# A nanobody interface on a DUF3144 domain-containing protein

The surface this nanobody covers consists of two helical stretches and the short loop that joins them. It belongs to a DUF3144 domain-containing protein from Gammaproteobacteria. All structures and binding changes described here are computed, and none is measured in the lab.

Target sequence: MTAPKTDDDLYWDQVDAFLEQANNACDNADPGVVAAALLNAAARFNAFVVAHASLDKKEFADDVEGTTHFISGRFRDQLKAHMEDYRDHYAELIGTREHPEG

Starting nanobody (VHH): QVQLVESGGGLVQAGDSLRLSCAASGLTGSLLAMGWFRQAPGREREFVASILVPYGLTYGTDSVKGRFAISRDNAKNTMYLQMNSLKPEDTAVYYCAAKVIDKNLRTQLYWGQGTQVTVSS

Here is the predicted structure of the unmutated complex.
């Protein structure tokens, strides 16, 4: 028997799918351009979700700053975690053969 | 078909608390938001509080901030409105609302039948 996918499994499947698309785009575009485009697309789609989820126009308008702060904070935490992962596993992830002593 | 069933309303005195529940069933798409509106006699239906489901963020209108708290349980099918320090001005029919998005990115707004909250002075 196979268990149905959890919400966590579906989330990471989608993250992996976006990363695969970004990696494929690098075949024909500078990685810096791809990264910038992805960041802008993420901002636009998160704004889309928030706006379409809104039940009240006034509350949406009044809460733009707070909602933006929250979503930016989530991104900041995610980016920091990934930056620290590259820091801690630099040789392995960047493909440089550096073998720390000890 | 989507159905929203409110419960927990009643008659209370000023200063009392009530907890409203909204049970959702029959969801046919992705749930984006759940929330509460209220309508007093002779007045327009007004927004009270909501949860932005994908983020777990909560919002509330100024007149209820600090007194009402909205939450959703981990099973994701029931939403609550905890109403503290009730005032006669909170007297209204309270409606649960849910917003669902389909695969074509079209949203639909659903309403419950309402539950009466009466706060006597």
């Amino acid at each position: 028997m196979t268990a149905p996918k959890t919400d966590d499994d579906l989330y990471w499947d989608q993250v992996d799918a976006f990363l695969e698309q970004a990696n494929n785009a690098c075949d024909n575009a500078d990685p810096g351009v791809v990264a910038a485009a992805l960041l802008n697309a993420a901002a636009r789609f998160n704004a889309f979700v928030v706006a379409h989820a809104s039940l009240d126009k006034k509350e949406f308008a009044d809460d733009v700053e707070g909602t933006t702060h929250f979503i930016s904070g989530r991104f900041r935490d995610q980016l920091k975690a990934h930056m620290e992962d590259y820091r801690d596993h630099y040789a392995e992830l960047i493909g440089t053969r550096e073998h720390p002593e000890g | 078909q989507v159905q929203l069933v409110e419960s927990g309303g009643g008659l209370v005195q000023a200063g009392d608390s009530l907890r409203l529940s909204c049970a959702a069933s029959g969801l046919t798409g992705s749930l984006l938001a759940m929330g509460w509106f209220r309508q007093a006699p002779g007045r327009e239906r007004e927004f009270v509080a909501s949860i932005l489901v994908p983020y777990g963020l909560t919002y509330g209108t100024d007149s209820v901030k600090g007194r009402f708290a909205i939450s959703r349980d981990n099973a994701k099918n029931t939403m609550y409105l905890q109403m503290n320090s009730l005032k006669p001005e909170d007297t209204a029919v309270y409606y649960c609302a849910a917003k669902v998005i389909d695969k074509n990115l079209r949203t639909q707004l659903y309403w419950g039948q309402g539950t009466q909250v009466t706060v006597s002075s």

Numbering is sequential along each chain and follows no antibody scheme. On the target, the first helical stretch runs from N46 to A53, the loop from S54 to D56, and the second stretch from E59 to R74. Every mutation is in the binder and is made on the running best, initially the starting nanobody.

## The target loop and its flanking helices

Carrying K99H in CDR3, the binder is predicted to interact with the target far more weakly than the running best does. The lysine hydrogen-bonds to the backbone of target H52 and S54 and rests against H52, A53 and L55. With histidine, no reliable binding arrangement emerges. The rigid, polar ring may fit poorly beside the loop, and K99 stays.

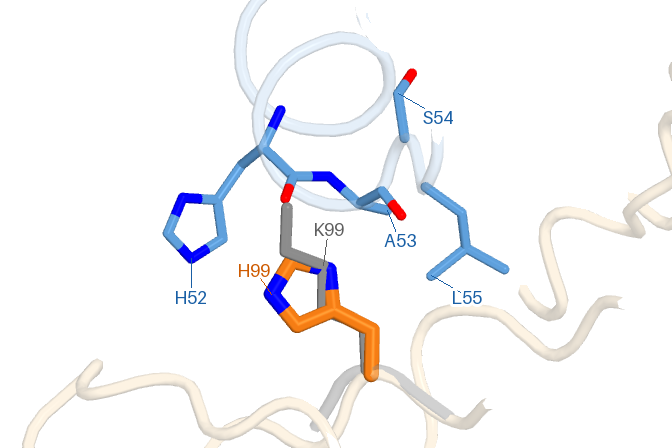
K99H beside target H52, A53, S54 and L55, with the old side chain in gray, the new one in orange and target residues in blue. Here and below, any dashes link polar atoms that lie close in one sampled model; only those that persist from model to model count as bonds in the text.

L52K, in CDR2, appears beneficial to binding in the model. The leucine lies against target V50 and A53. Lysine keeps those contacts, reaches S54 and forms a salt bridge with target E59, which also gains a hydrogen bond from binder S50. A long aliphatic stem with a charged tip seems suited to a nonpolar patch bordered by an acid. This design becomes the running best.

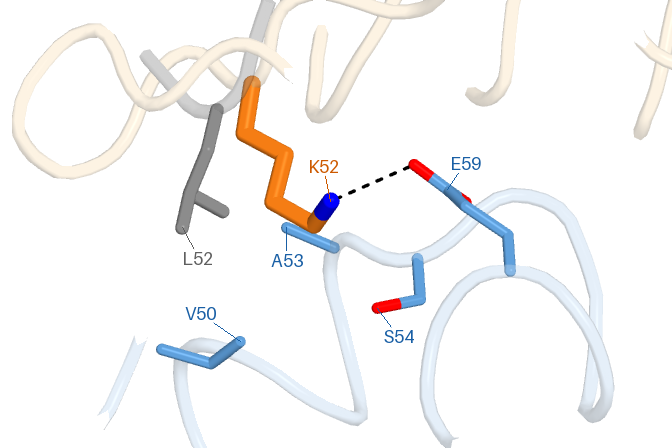
L52K with target V50, A53, S54 and E59.

With L57V, also in CDR2, the binder may well bind less avidly, by the prediction. Both leucine and valine touch target F70, so the contacts alone do not explain the drop. The shorter valine may cover the ring less well. L57 is retained.

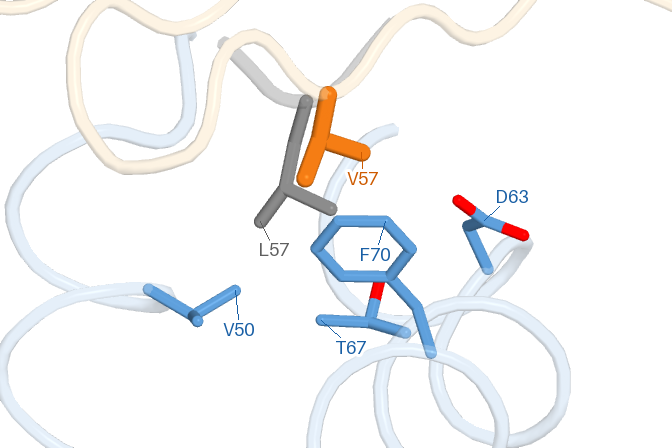
L57V near target V50, D63, T67 and F70.

With K52Y, the binder is expected to bind far less tightly. Tyrosine still meets target V50, A53 and S54, but the salt bridge to target E59 disappears, as does the hydrogen bond from binder S50. A neutral ring apparently cannot stand in for the charge, so K52 stays.

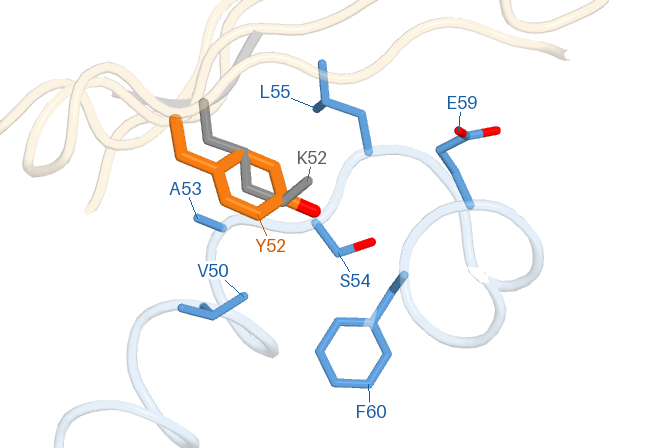
K52Y among target V50, A53, S54, L55, E59 and F60.

For L32M in CDR1, the computed effect on binding is negligible. Leucine contacts target H52 and A53, whereas methionine keeps only A53. Binder A33 and K99 pick up contacts with those same residues, which may compensate. The running best is unchanged.

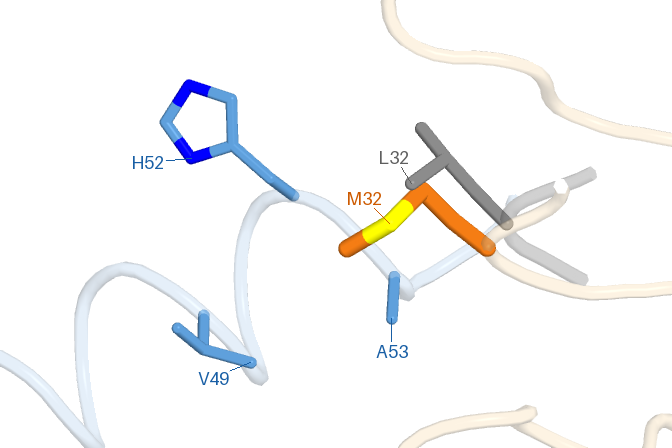
L32M near target V49, H52 and A53.

Swapping in A33E, the next position in CDR1, is predicted to leave a much weaker binder. The alanine only grazes target A53 and L55, and the glutamate design has no dependable modelled placement. A larger, charged side chain probably cannot be accommodated against these nonpolar residues, with the acidic target E59 nearby. A33 is kept.

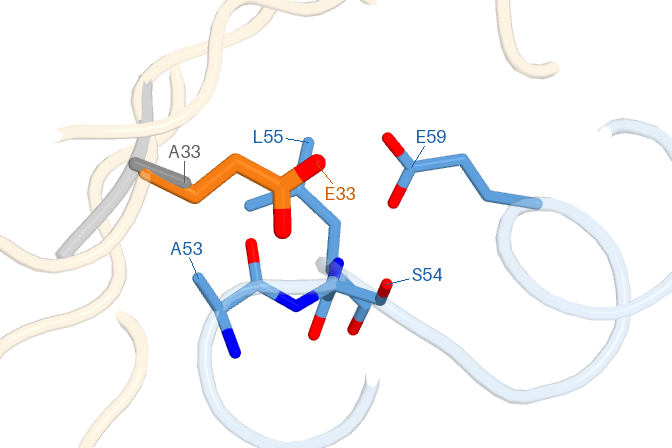
A33E, overlaid on the earlier design's pose, with target A53, S54, L55 and E59.

## CDR2 across the helices

Carrying L57Y, the binder forms a predicted interaction stronger than that of the running best. Where leucine reaches only target F70, tyrosine extends over D63, G66, T67 and F70, with hydrogen bonds to D63 and to the backbone of G66 and T67. Glycine leaves the helix surface open, which likely makes room for the ring and its hydroxyl. The running best now carries L52K+L57Y.

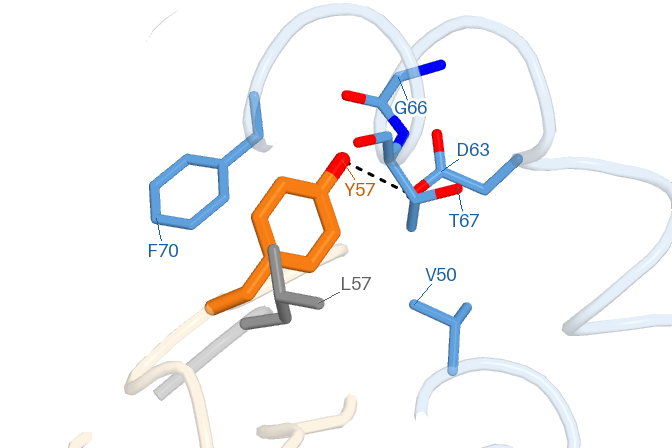
L57Y with target V50, D63, G66, T67 and F70.

P54A appears inconsequential for predicted binding. The proline rests on target V49, while alanine gives up that contact and merely brushes R74. Neither the V49 contact nor proline's rigidity seems essential here. The mutation is not carried forward.

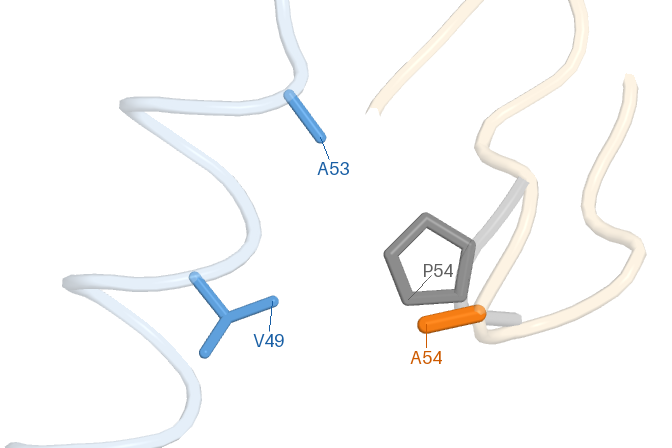
P54A beside target V49 and A53.

With P54 still in place, Y55W may well let the binder bind just as before, according to the model. Tyrosine sits against target V49, V50, F70 and I71 and hydrogen-bonds to N46 and, through its own backbone, to R74. Tryptophan loses those bonds but covers the same nonpolar residues and leans on R74. Aromatic coverage of this patch may matter more than the hydroxyl. Y55 remains.

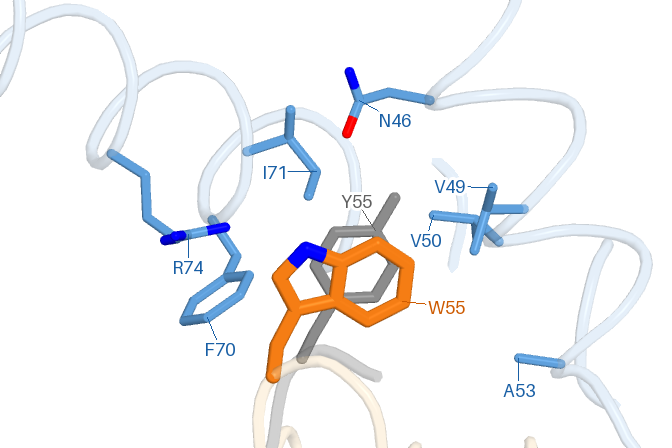
Y55W among target N46, V49, V50, A53, F70, I71 and R74.

With K52Y, now alongside Y57, the binder is again expected to bind far less tightly. The lysine spans target V50, A53, S54 and T67 and pairs with E59, whereas tyrosine retains only V50 and A53. Seeing this in both backgrounds suggests that the salt bridge matters, though the ring's bulk may also contribute. K52 is kept.

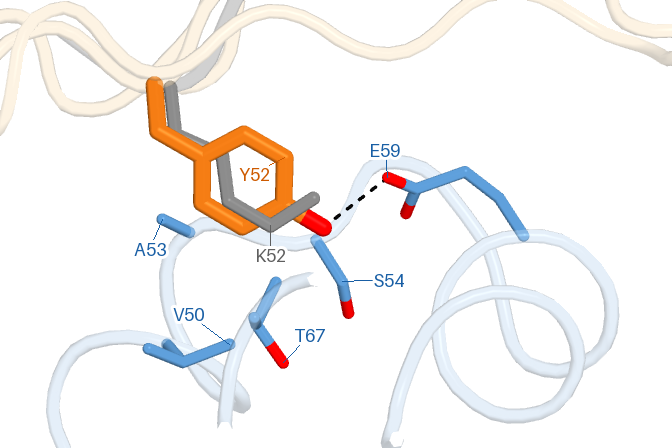
K52Y with target V50, A53, S54, E59 and T67.

## CDR3 and CDR2 around the loop and helices

For K99I, the computed result is essentially no effect. Isoleucine gives up the hydrogen bonds to the backbone of target H52 and S54 and lies against A53 and L55, while binder framework residue F47 also reaches L55. Nonpolar contact can apparently replace those bonds, so their loss alone is unlikely to explain the histidine result. K99 stays in the running best.

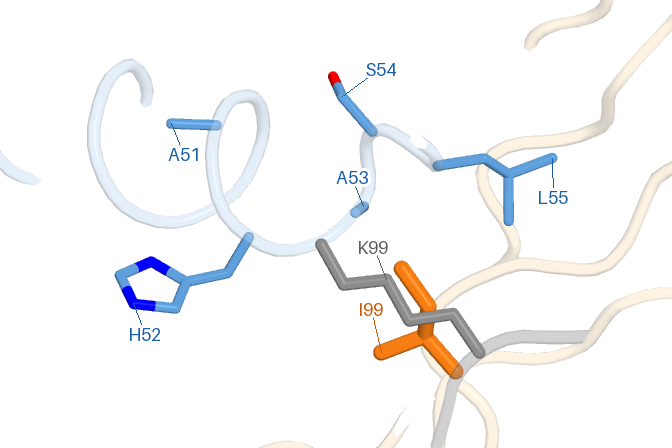
K99I near target A51, H52, A53, S54 and L55.

Swapping in Y57S leaves a far weaker binder in the prediction. The tyrosine's contacts with target D63, G66, T67 and F70 all vanish, and serine makes no lasting contact of its own. Binder Y59 also loses touch with D63. A hydroxyl seems of little use without the ring that carries it to the helix, and Y57 is retained.

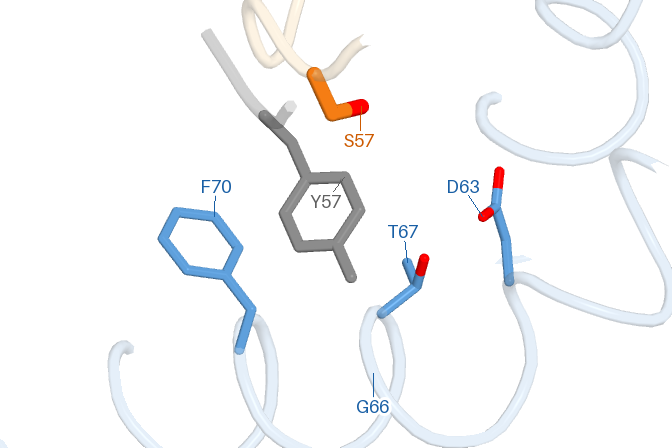
Y57S with target D63, G66, T67 and F70.

Carrying L109A in CDR3, the binder forms a modelled interaction that about matches that of the running best. The leucine only skims target L55, and alanine has no persistent contact, so there is probably little to lose. The mutation is not kept.

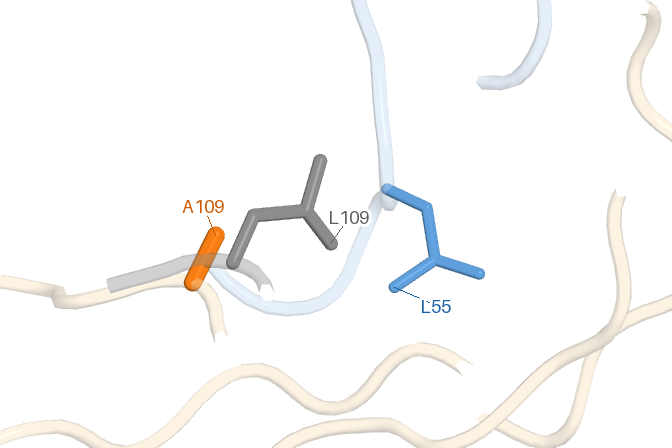
L109A near target L55.

T107S, also in CDR3, appears beneficial to computed binding. Threonine scarcely reaches target H52, whereas serine sits against it and forms a hydrogen bond. Binder I101 also meets H52, and binder A97 meets target L55. Removing the methyl group may let the hydroxyl approach the histidine more easily. The running best becomes L52K+L57Y+T107S.

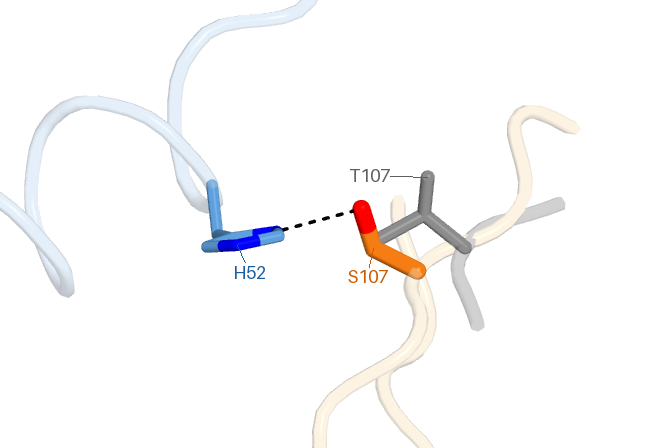
T107S beside target H52.

## CDR1, CDR3 and the end of CDR2

With S30T in CDR1, the binder is predicted to bind much as before. Neither side chain holds a contact with the target, so the added methyl group presumably has nothing to engage. S30 remains.

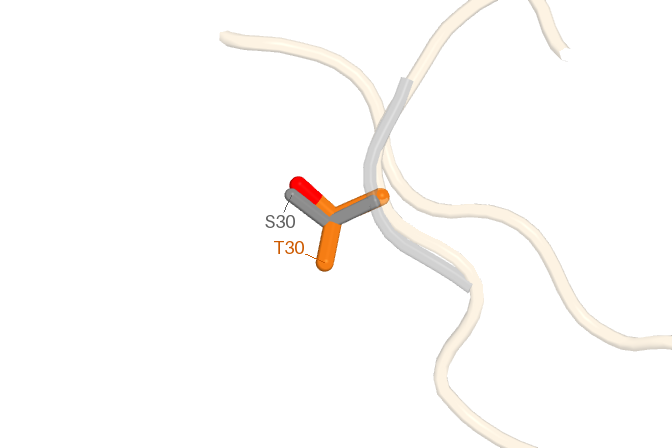
S30T, with no target residue close enough to be drawn.

With Q108T in CDR3, the binder is expected to bind about as tightly. Although this position adjoins binder S107, neither glutamine nor threonine engages the target consistently. The running best keeps Q108.

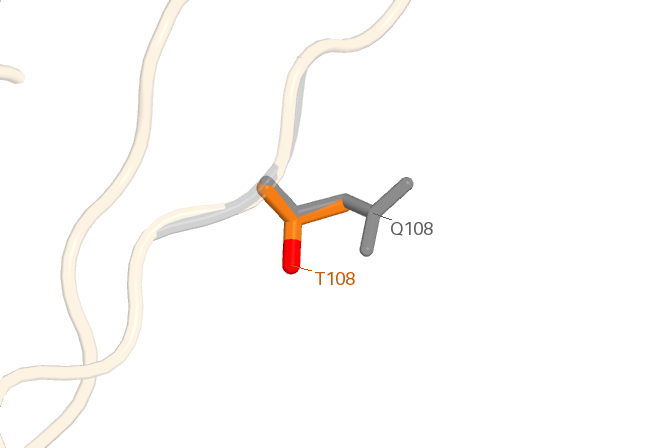
Q108T, with no target residue near enough to show.

For K103P in CDR3, the predicted effect is again negligible. Neither residue maintains contact with the target, and the CDR seems to tolerate both the lost charge and the stiffer backbone. The mutation is not adopted.

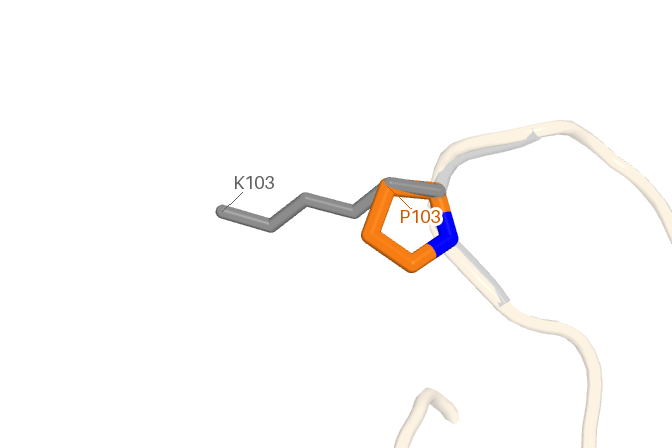
K103P, with no target residue within drawing range.

Swapping in Y59I, in CDR2, is predicted to leave a weaker binder. Both side chains contact target D63, and binder K52 even gains a hydrogen bond to the backbone of target A53, so the contacts do not account for the loss. A flat ring may suit this surface better than a branched chain. Y59 stays.

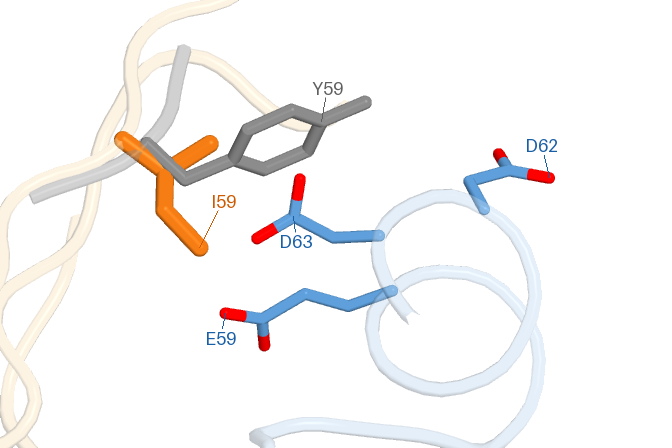
Y59I near target E59, D62 and D63.

## The whole interface

The best design overall is L52K+L57Y+T107S. It has a confidently modelled interface and is predicted to bind far better than the starting nanobody.

Final sequence: QVQLVESGGGLVQAGDSLRLSCAASGLTGSLLAMGWFRQAPGREREFVASIKVPYGYTYGTDSVKGRFAISRDNAKNTMYLQMNSLKPEDTAVYYCAAKVIDKNLRSQLYWGQGTQVTVSS

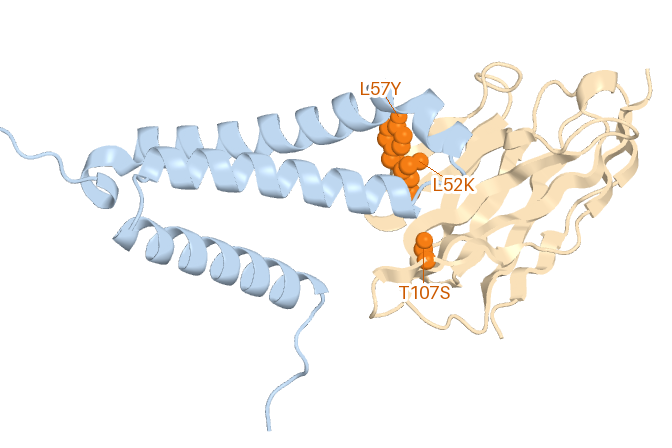
The final complex, with the target in pale blue, the binder in pale orange and side chains that differ from the start as orange spheres.

## What the target wants from a binder

The predictions favor an interface carried largely by CDR2. Binder position 52 does best with lysine, whose stem crosses target V50 and A53 and whose charge meets E59. Position 57 favors tyrosine, which covers the helix from target D63 to F70 and hydrogen-bonds to D63. Position 55 accepts tyrosine or tryptophan over the nonpolar patch of target V49, V50, F70 and I71, and position 59 prefers tyrosine to isoleucine.

Near the target loop, the predictions favor a small hydroxyl at binder position 107 to meet target H52, alanine at 33, and lysine or isoleucine at 99 beside target L55. Binder positions 30, 32, 54, 103, 108 and 109 tolerate the substitutions tried. The changes to avoid, on these predictions, are tyrosine at 52, short side chains at 57, isoleucine at 59, glutamate at 33 and histidine at 99.